Scientist: The target is Mediator of RNA polymerase II transcription subunit 31: MAAAVAMETDDAGNRLRFQLELEFVQCLANPNYLNFLAQRGYFKDKAFVNYLKYLLYWKDPEYAKYLKYPQCLHMLELLQYEHFRKELVNAQCAKFIDEQQILHWQHYSRKRMRLQQALAEQQQQNNTSGK

The starting nanobody, numbered sequentially like the target, is: EVQLVESGGGLVQPGGSLRLSCTASGMDDEVSIMGWYRQAPGNQRELAATIIGPGLTGYADSVKGRFTISRDKNTVYLQMNSLKPEDTAVYYCHLQIIYGPRSYENYWGQGTQVTVSS

Predicted structure:
Amino acid sequence: MAAAVAMETDDAGNRLRFQLELEFVQCLANPNYLNFLAQRGYFKDKAFVNYLKYLLYWKDPEYAKYLKYPQCLHMLELLQYEHFRKELVNAQCAKFIDEQQILHWQHYSRKRMRLQQALAEQQQQNNTSGK
Amino acid sequence: EVQLVESGGGLVQPGGSLRLSCTASGMDDEVSIMGWYRQAPGNQRELAATIIGPGLTGYADSVKGRFTISRDKNTVYLQMNSLKPEDTAVYYCHLQIIYGPRSYENYWGQGTQVTVSS
């Protein structure tokens, strides 16, 4: 549920923007919300796609420490790919993501990264050792 | 050049409603946030409502539950219901074009007067 935040001064405008973006970026962890955005045509809006790219700054530990649902960062990374955005129009894609349970996306991302590192190390060993 | 065109202000009795609109022009595909600030005589300009992304909204406590902000592309709307004399102010459309987390430009409309008086 999105939270409404009171503004007190012009300097507080930056604080409100931060709070609203914090809530929005975390909404991206919800596959039904992603399907909603896709079906409403938001991913066809170039300005909105640029906004998703701008939100990548939440990957910086200085900002990431505030995330209650850090799996949203994995979704945000996938949203940078046009084919993923196109797949989200199909409600079955959202249902599949939901069935994999959102809490496992951090583990999945770490597992993929370790596997990719292991494959890269195996490739280097094969190339350098000659056997 | 970025321009903001506001409309919908006026005089209304307490309990009445008004709908403000503001259209931004001169933009391309820039990332932006839109909202409404207000300034009563003798007071500092204060945020009334703001909207980011496809529907995340923020409201001042004084208008929460009575005002509704919405956005369609480069046009932002403020539906003001159950208006009170305390809502009397000049309402300013606000556009923030964002280039990064600490890099942005602010644009303001000319203001539209809202007067709530019996």

Colleague: All structures and binding effects here are predicted, and none is measured.

Scientist: What do I33->L/G53->V, in the binder's CDR1 and CDR2, do?

Colleague: Predicted affinity is higher, and this candidate becomes the incumbent. The starting design has no reliable placement, but now L33 rests against target R17, and V53 against target F48 and Y51. Valine plausibly offers those aromatic rings a nonpolar surface that glycine lacks, though either substitution could supply the gain.

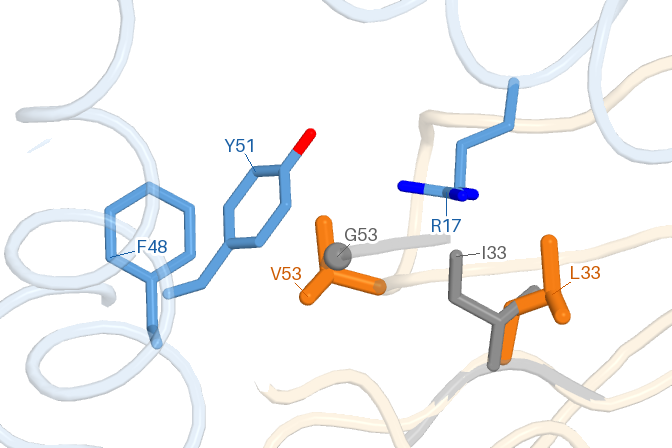
G53->V and I33->L are shown with the old binder laid onto the new pose, old side chains in gray, new ones in orange and target R17, F48 and Y51 in blue. Throughout, dashed lines are the polar contacts of just the one model drawn; some don't hold up in repeat predictions, and the text doesn't count them.

Scientist: What about T57->A/Y107->V, in CDR2 and CDR3?

Colleague: The pair is predicted to stabilize the complex, and both carry forward. Position 57 grazes target L20 before and after, and position 107 has no lasting target contact either way, so the contacts don't explain the gain.

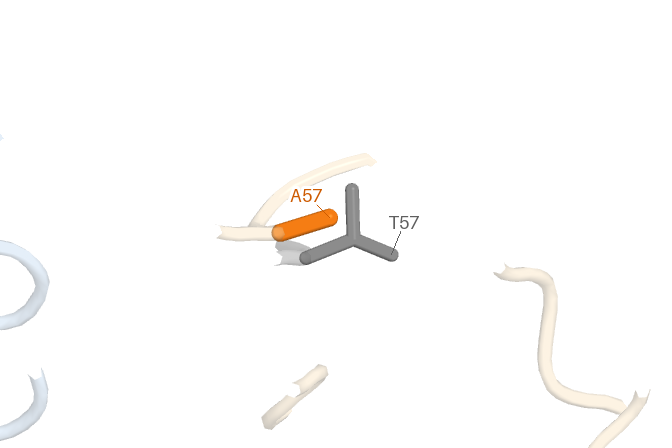
T57->A is shown with no target residue near enough to draw.

Scientist: And G58->A/Y104->R, in the same two loops?

Colleague: This is expected to be a much weaker binder, so the incumbent stays. G58 lightly touches target L16 and L20, and Y104 brushes target N14 and R17, but the candidate cannot be placed reliably. An added methyl might crowd position 58, or arginine might repel target R17.

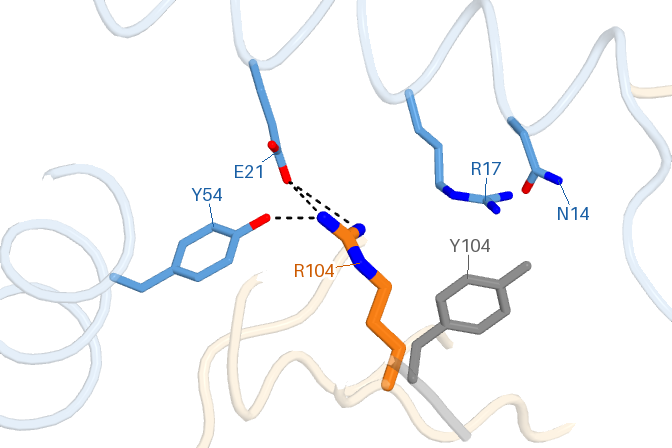
Y104->R is shown with target N14, R17, E21 and Y54.

Scientist: How does D29->S/V53->R, in CDR1 and CDR2, fare?

Colleague: Predicted affinity is lower, and neither is kept. S29 retains the contact with target K46 and the backbone hydrogen bond to N50, and adds target A47. R53 still meets target F48 but loses Y51. A charged group probably suits this aromatic patch poorly, although the pair doesn't isolate it. New contacts from binder Y37 and Y104 don't make up the difference.

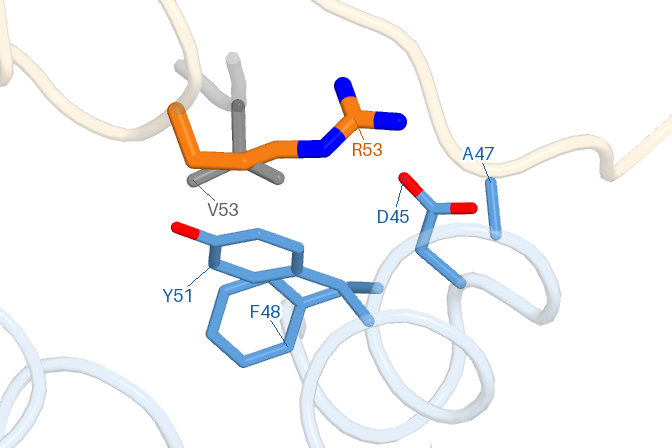
V53->R is shown with target D45, A47, F48 and Y51.

Scientist: What happens with I52->T alone, in CDR2?

Colleague: It is predicted to be advantageous and joins the incumbent. Isoleucine lies against target Y51, whereas threonine lies against target L20. Binder P54 trades target Y42 for F24 and F48, binder L56 leaves L20, and binder D29 ends up near the like-charged target D45. The smaller residue may let the loop settle better among the aromatic rings.

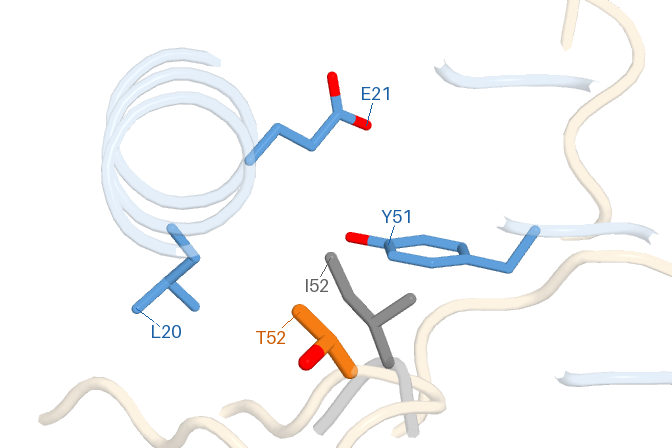
I52->T is shown with target L20, E21 and Y51.

Scientist: What of D29->W/Y104->D, in CDR1 and CDR3?

Colleague: They are predicted to destabilize the complex greatly and are dropped. W29 keeps the contacts with target K46 and N50, while D104 loses tyrosine's light touch on target N14 and R17. The binder shifts, gaining contacts through I98 and Y99, but its V31 leaves target Y54, and its Y37 and P101 lose hydrogen bonds to target D10 and R17. Either substitution could be responsible.

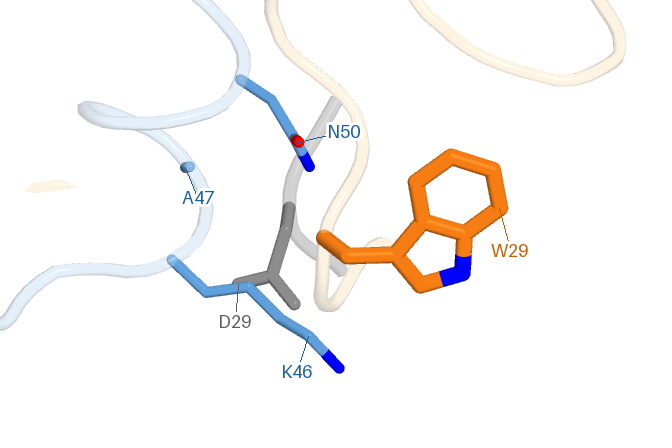
D29->W is shown with target K46, A47 and N50.

Scientist: And P54->G, in CDR2?

Colleague: It is predicted to be tolerated, with about the same affinity, so the incumbent stands. Proline sits firmly against target F24, F48 and Y51, while glycine only skims these and target Y33 and Y42. The proline ring seems dispensable.

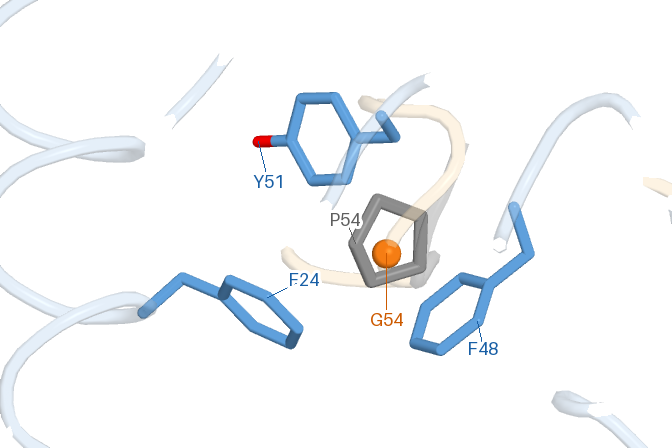
P54->G is shown with target F24, F48 and Y51.

Scientist: How about V31->L/P54->A, in CDR1 and CDR2?

Colleague: Predicted affinity is far lower, and the pair is set aside. In the incumbent, V31 nestles against target N50, Y51 and Y54, and P54 against the aromatic patch. The candidate has no dependable binding geometry, and this result alone cannot say which substitution is at fault.

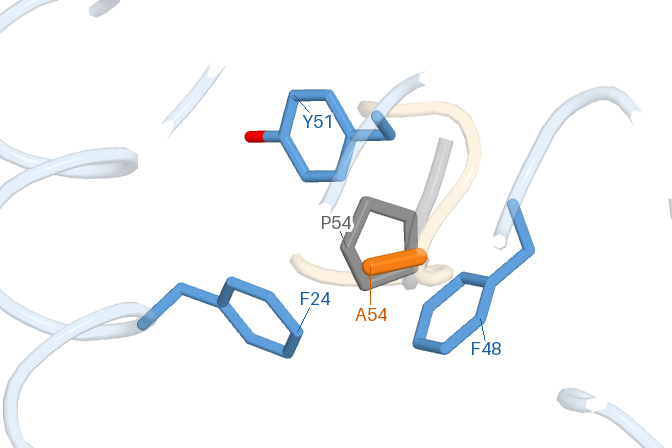
P54->A is shown with target F24, F48 and Y51.

Scientist: What does T52->L do in CDR2?

Colleague: It is predicted to be very damaging, so threonine stays. Position 52 switches from target L20 back to Y51, and binder P54 touches target Y42 again, much as with isoleucine. Binder V31 loses target Y54 and binder Y37 loses its hydrogen bond to target D10, though the framework gains contacts with target T9. A larger side chain here seems to seat the loop less favorably.

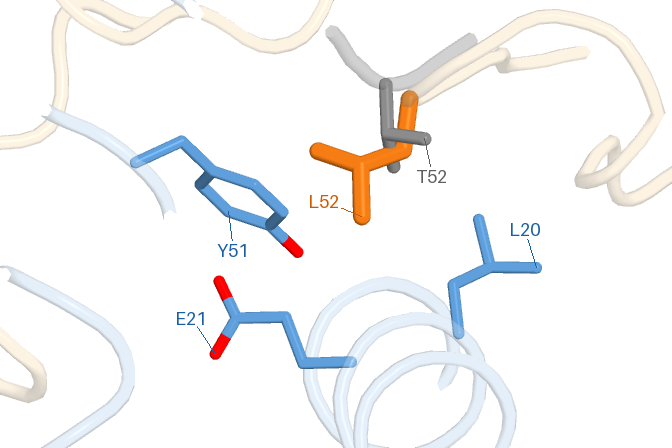
T52->L is shown with target L20, E21 and Y51.

Scientist: What about D29->H, in CDR1?

Colleague: Predicted affinity is essentially unchanged, and the incumbent holds. Histidine removes the negative charge near target D45 while keeping the contact with target K46 and the backbone hydrogen bond to N50. That repulsion apparently costs little.

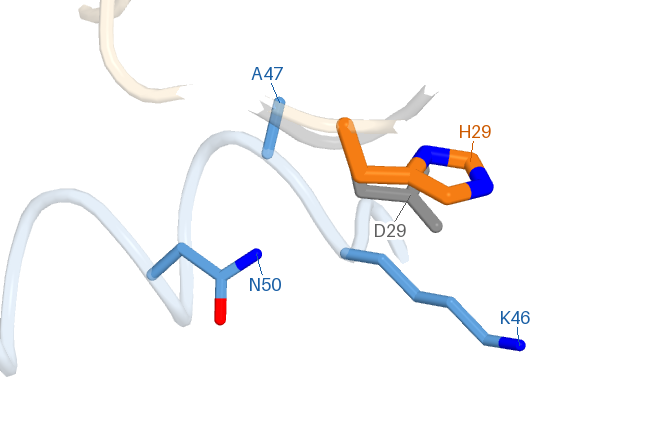
D29->H is shown with target K46, A47 and N50.

Scientist: And D29->N?

Colleague: This is predicted to be tolerated without benefit, so D29 remains. The neutral amide keeps the same contacts with target K46 and N50 and adds A47. A hydrogen bond made through backbone may explain why the side chain matters so little.

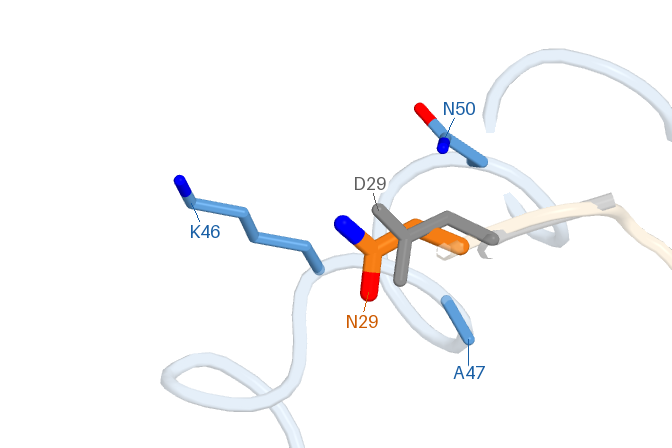
D29->N is shown with target K46, A47 and N50.

Scientist: How does P54->M, in CDR2, fare?

Colleague: The candidate is expected to be a far weaker binder and is discarded. Proline's contacts with target F24, F48 and Y51 give way to an uncertain placement. Methionine is nonpolar, but probably too long for the space among those rings.

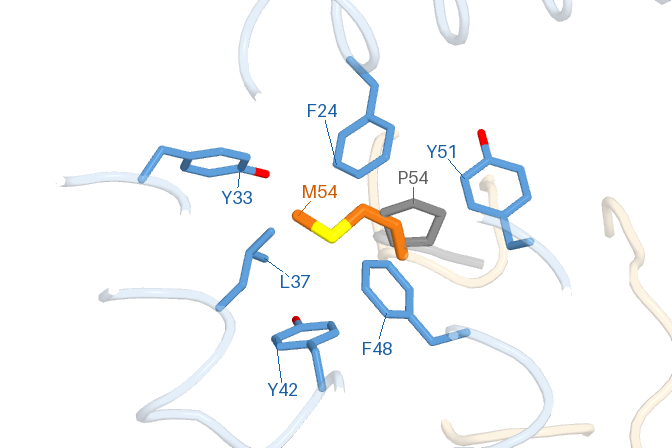
P54->M is shown with target F24, Y33, L37, Y42, F48 and Y51.

Scientist: What happens with A57->G/G58->N, both in CDR2?

Colleague: They are predicted to destabilize the complex severely, and neither is kept. A57 grazes target L20 and G58 grazes target L16 and L20, while the candidate finds no convincing fit. Both candidates that replace G58 fare badly, suggesting a need for glycine's size or backbone freedom, but each carries a second substitution.

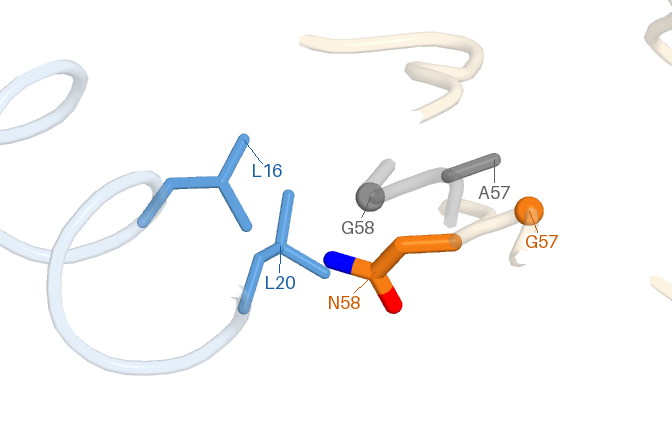
G58->N and A57->G are shown with target L16 and L20.

Scientist: And D29->S/P54->L, in CDR1 and CDR2?

Colleague: Predicted affinity is much lower, leaving the incumbent in place. D29's contacts with target K46 and N50, and P54's with the aromatic patch, have no trustworthy counterpart here. Leucine's bulk is the likelier cause, given the methionine result and the tolerance at position 29.

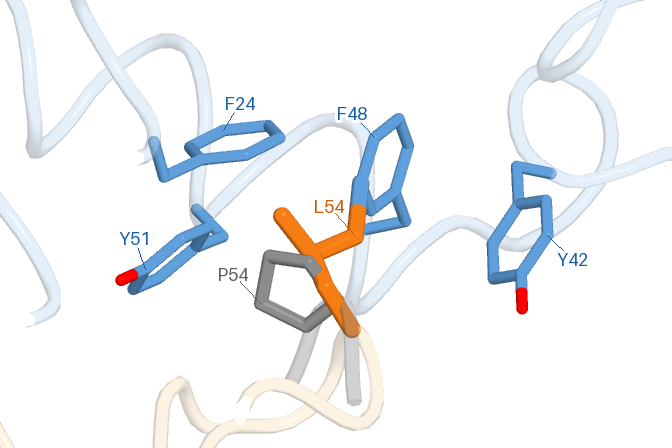
P54->L is shown with target F24, Y42, F48 and Y51.

Scientist: What does P54->A do by itself?

Colleague: It is expected to make a stronger binder, which becomes the incumbent. Alanine keeps the packing against target F24, F48 and Y51. Binder Y37 exchanges its hydrogen bond to target D10 for contact with T9, and binder D29 is no longer near target D45. A methyl may be enough to reach the rings that glycine only skims, without crowding them. This also implicates V31->L, alone or in combination, in the earlier pair's loss.

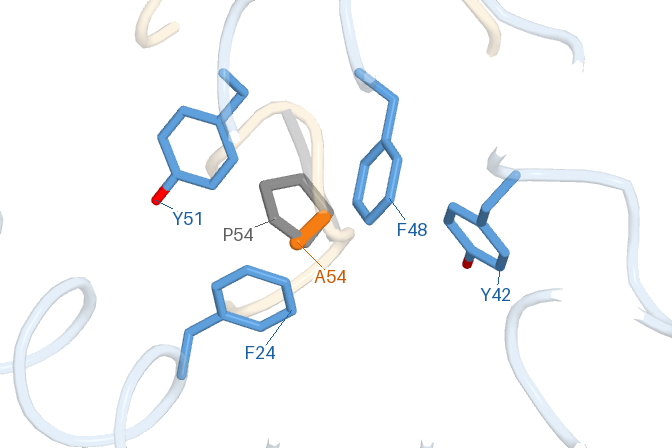
P54->A is shown with target F24, Y42, F48 and Y51.

Scientist: How about P101->E, in CDR3?

Colleague: It is predicted to be damaging, so proline stays. Glutamate still lies against target Y57 and Y63 and adds a hydrogen bond to Y63, but it loses the backbone hydrogen bond to target R17 and brings negative charge near target D60. Binder V31 and I98 also lose target Y54 and R17, respectively. These costs probably outweigh the new bond.

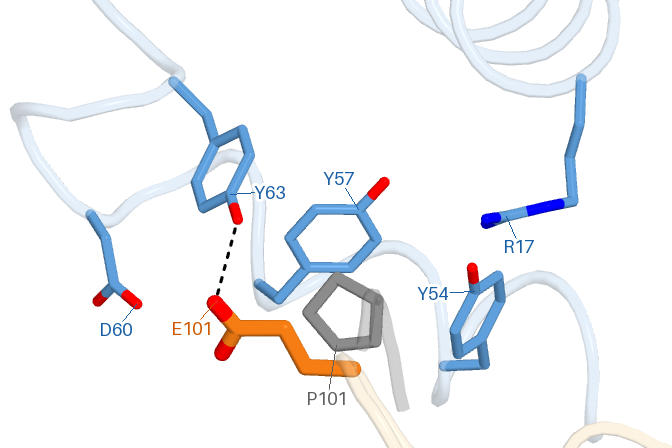
P101->E is shown with target R17, Y54, Y57, D60 and Y63.

Scientist: Which design comes out best overall?

Colleague: The one carrying I33->L/I52->T/G53->V/P54->A/T57->A/Y107->V. Its predicted affinity is far higher than the starting design's, and its interface is modelled with confidence: EVQLVESGGGLVQPGGSLRLSCTASGMDDEVSLMGWYRQAPGNQRELAATITVAGLAGYADSVKGRFTISRDKNTVYLQMNSLKPEDTAVYYCHLQIIYGPRSYENVWGQGTQVTVSS

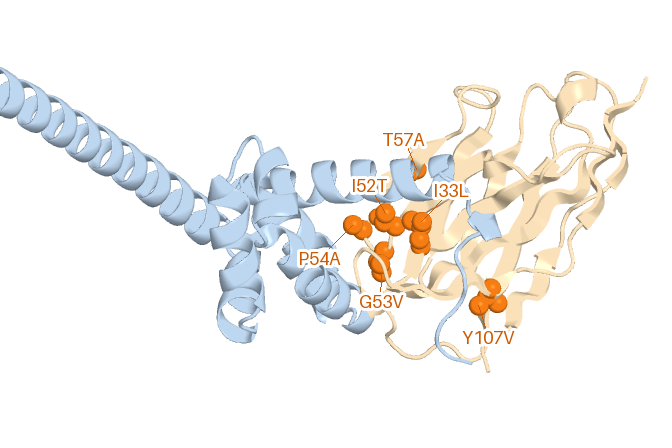
The whole final complex is shown with the target in pale blue, the binder in pale orange and side chains that differ from the start as orange spheres.

Scientist: So what does this target want from a binder?

Colleague: The predictions favor compact CDR2 side chains against its helices: nonpolar V53 and A54 on the patch formed by target F24, F48 and Y51, and T52 on target L20. Target R17 is another hub, with packing from binder L33 and I98 and hydrogen bonds from Q96 and the P101 backbone. Binder V31 covers target N50, Y51 and Y54, and P101 covers target Y57 and Y63. Framework Y37, L47 and W108 reach target T9, L16 and E8, respectively.

Binder position 29 accepts histidine or asparagine. The predictions disfavor leucine at binder position 52, long side chains at 54 and glutamate at 101. Less certainly, since the evidence comes from pairs, they also disfavor enlarging V31, placing arginine at 53, and replacing G58 or Y104.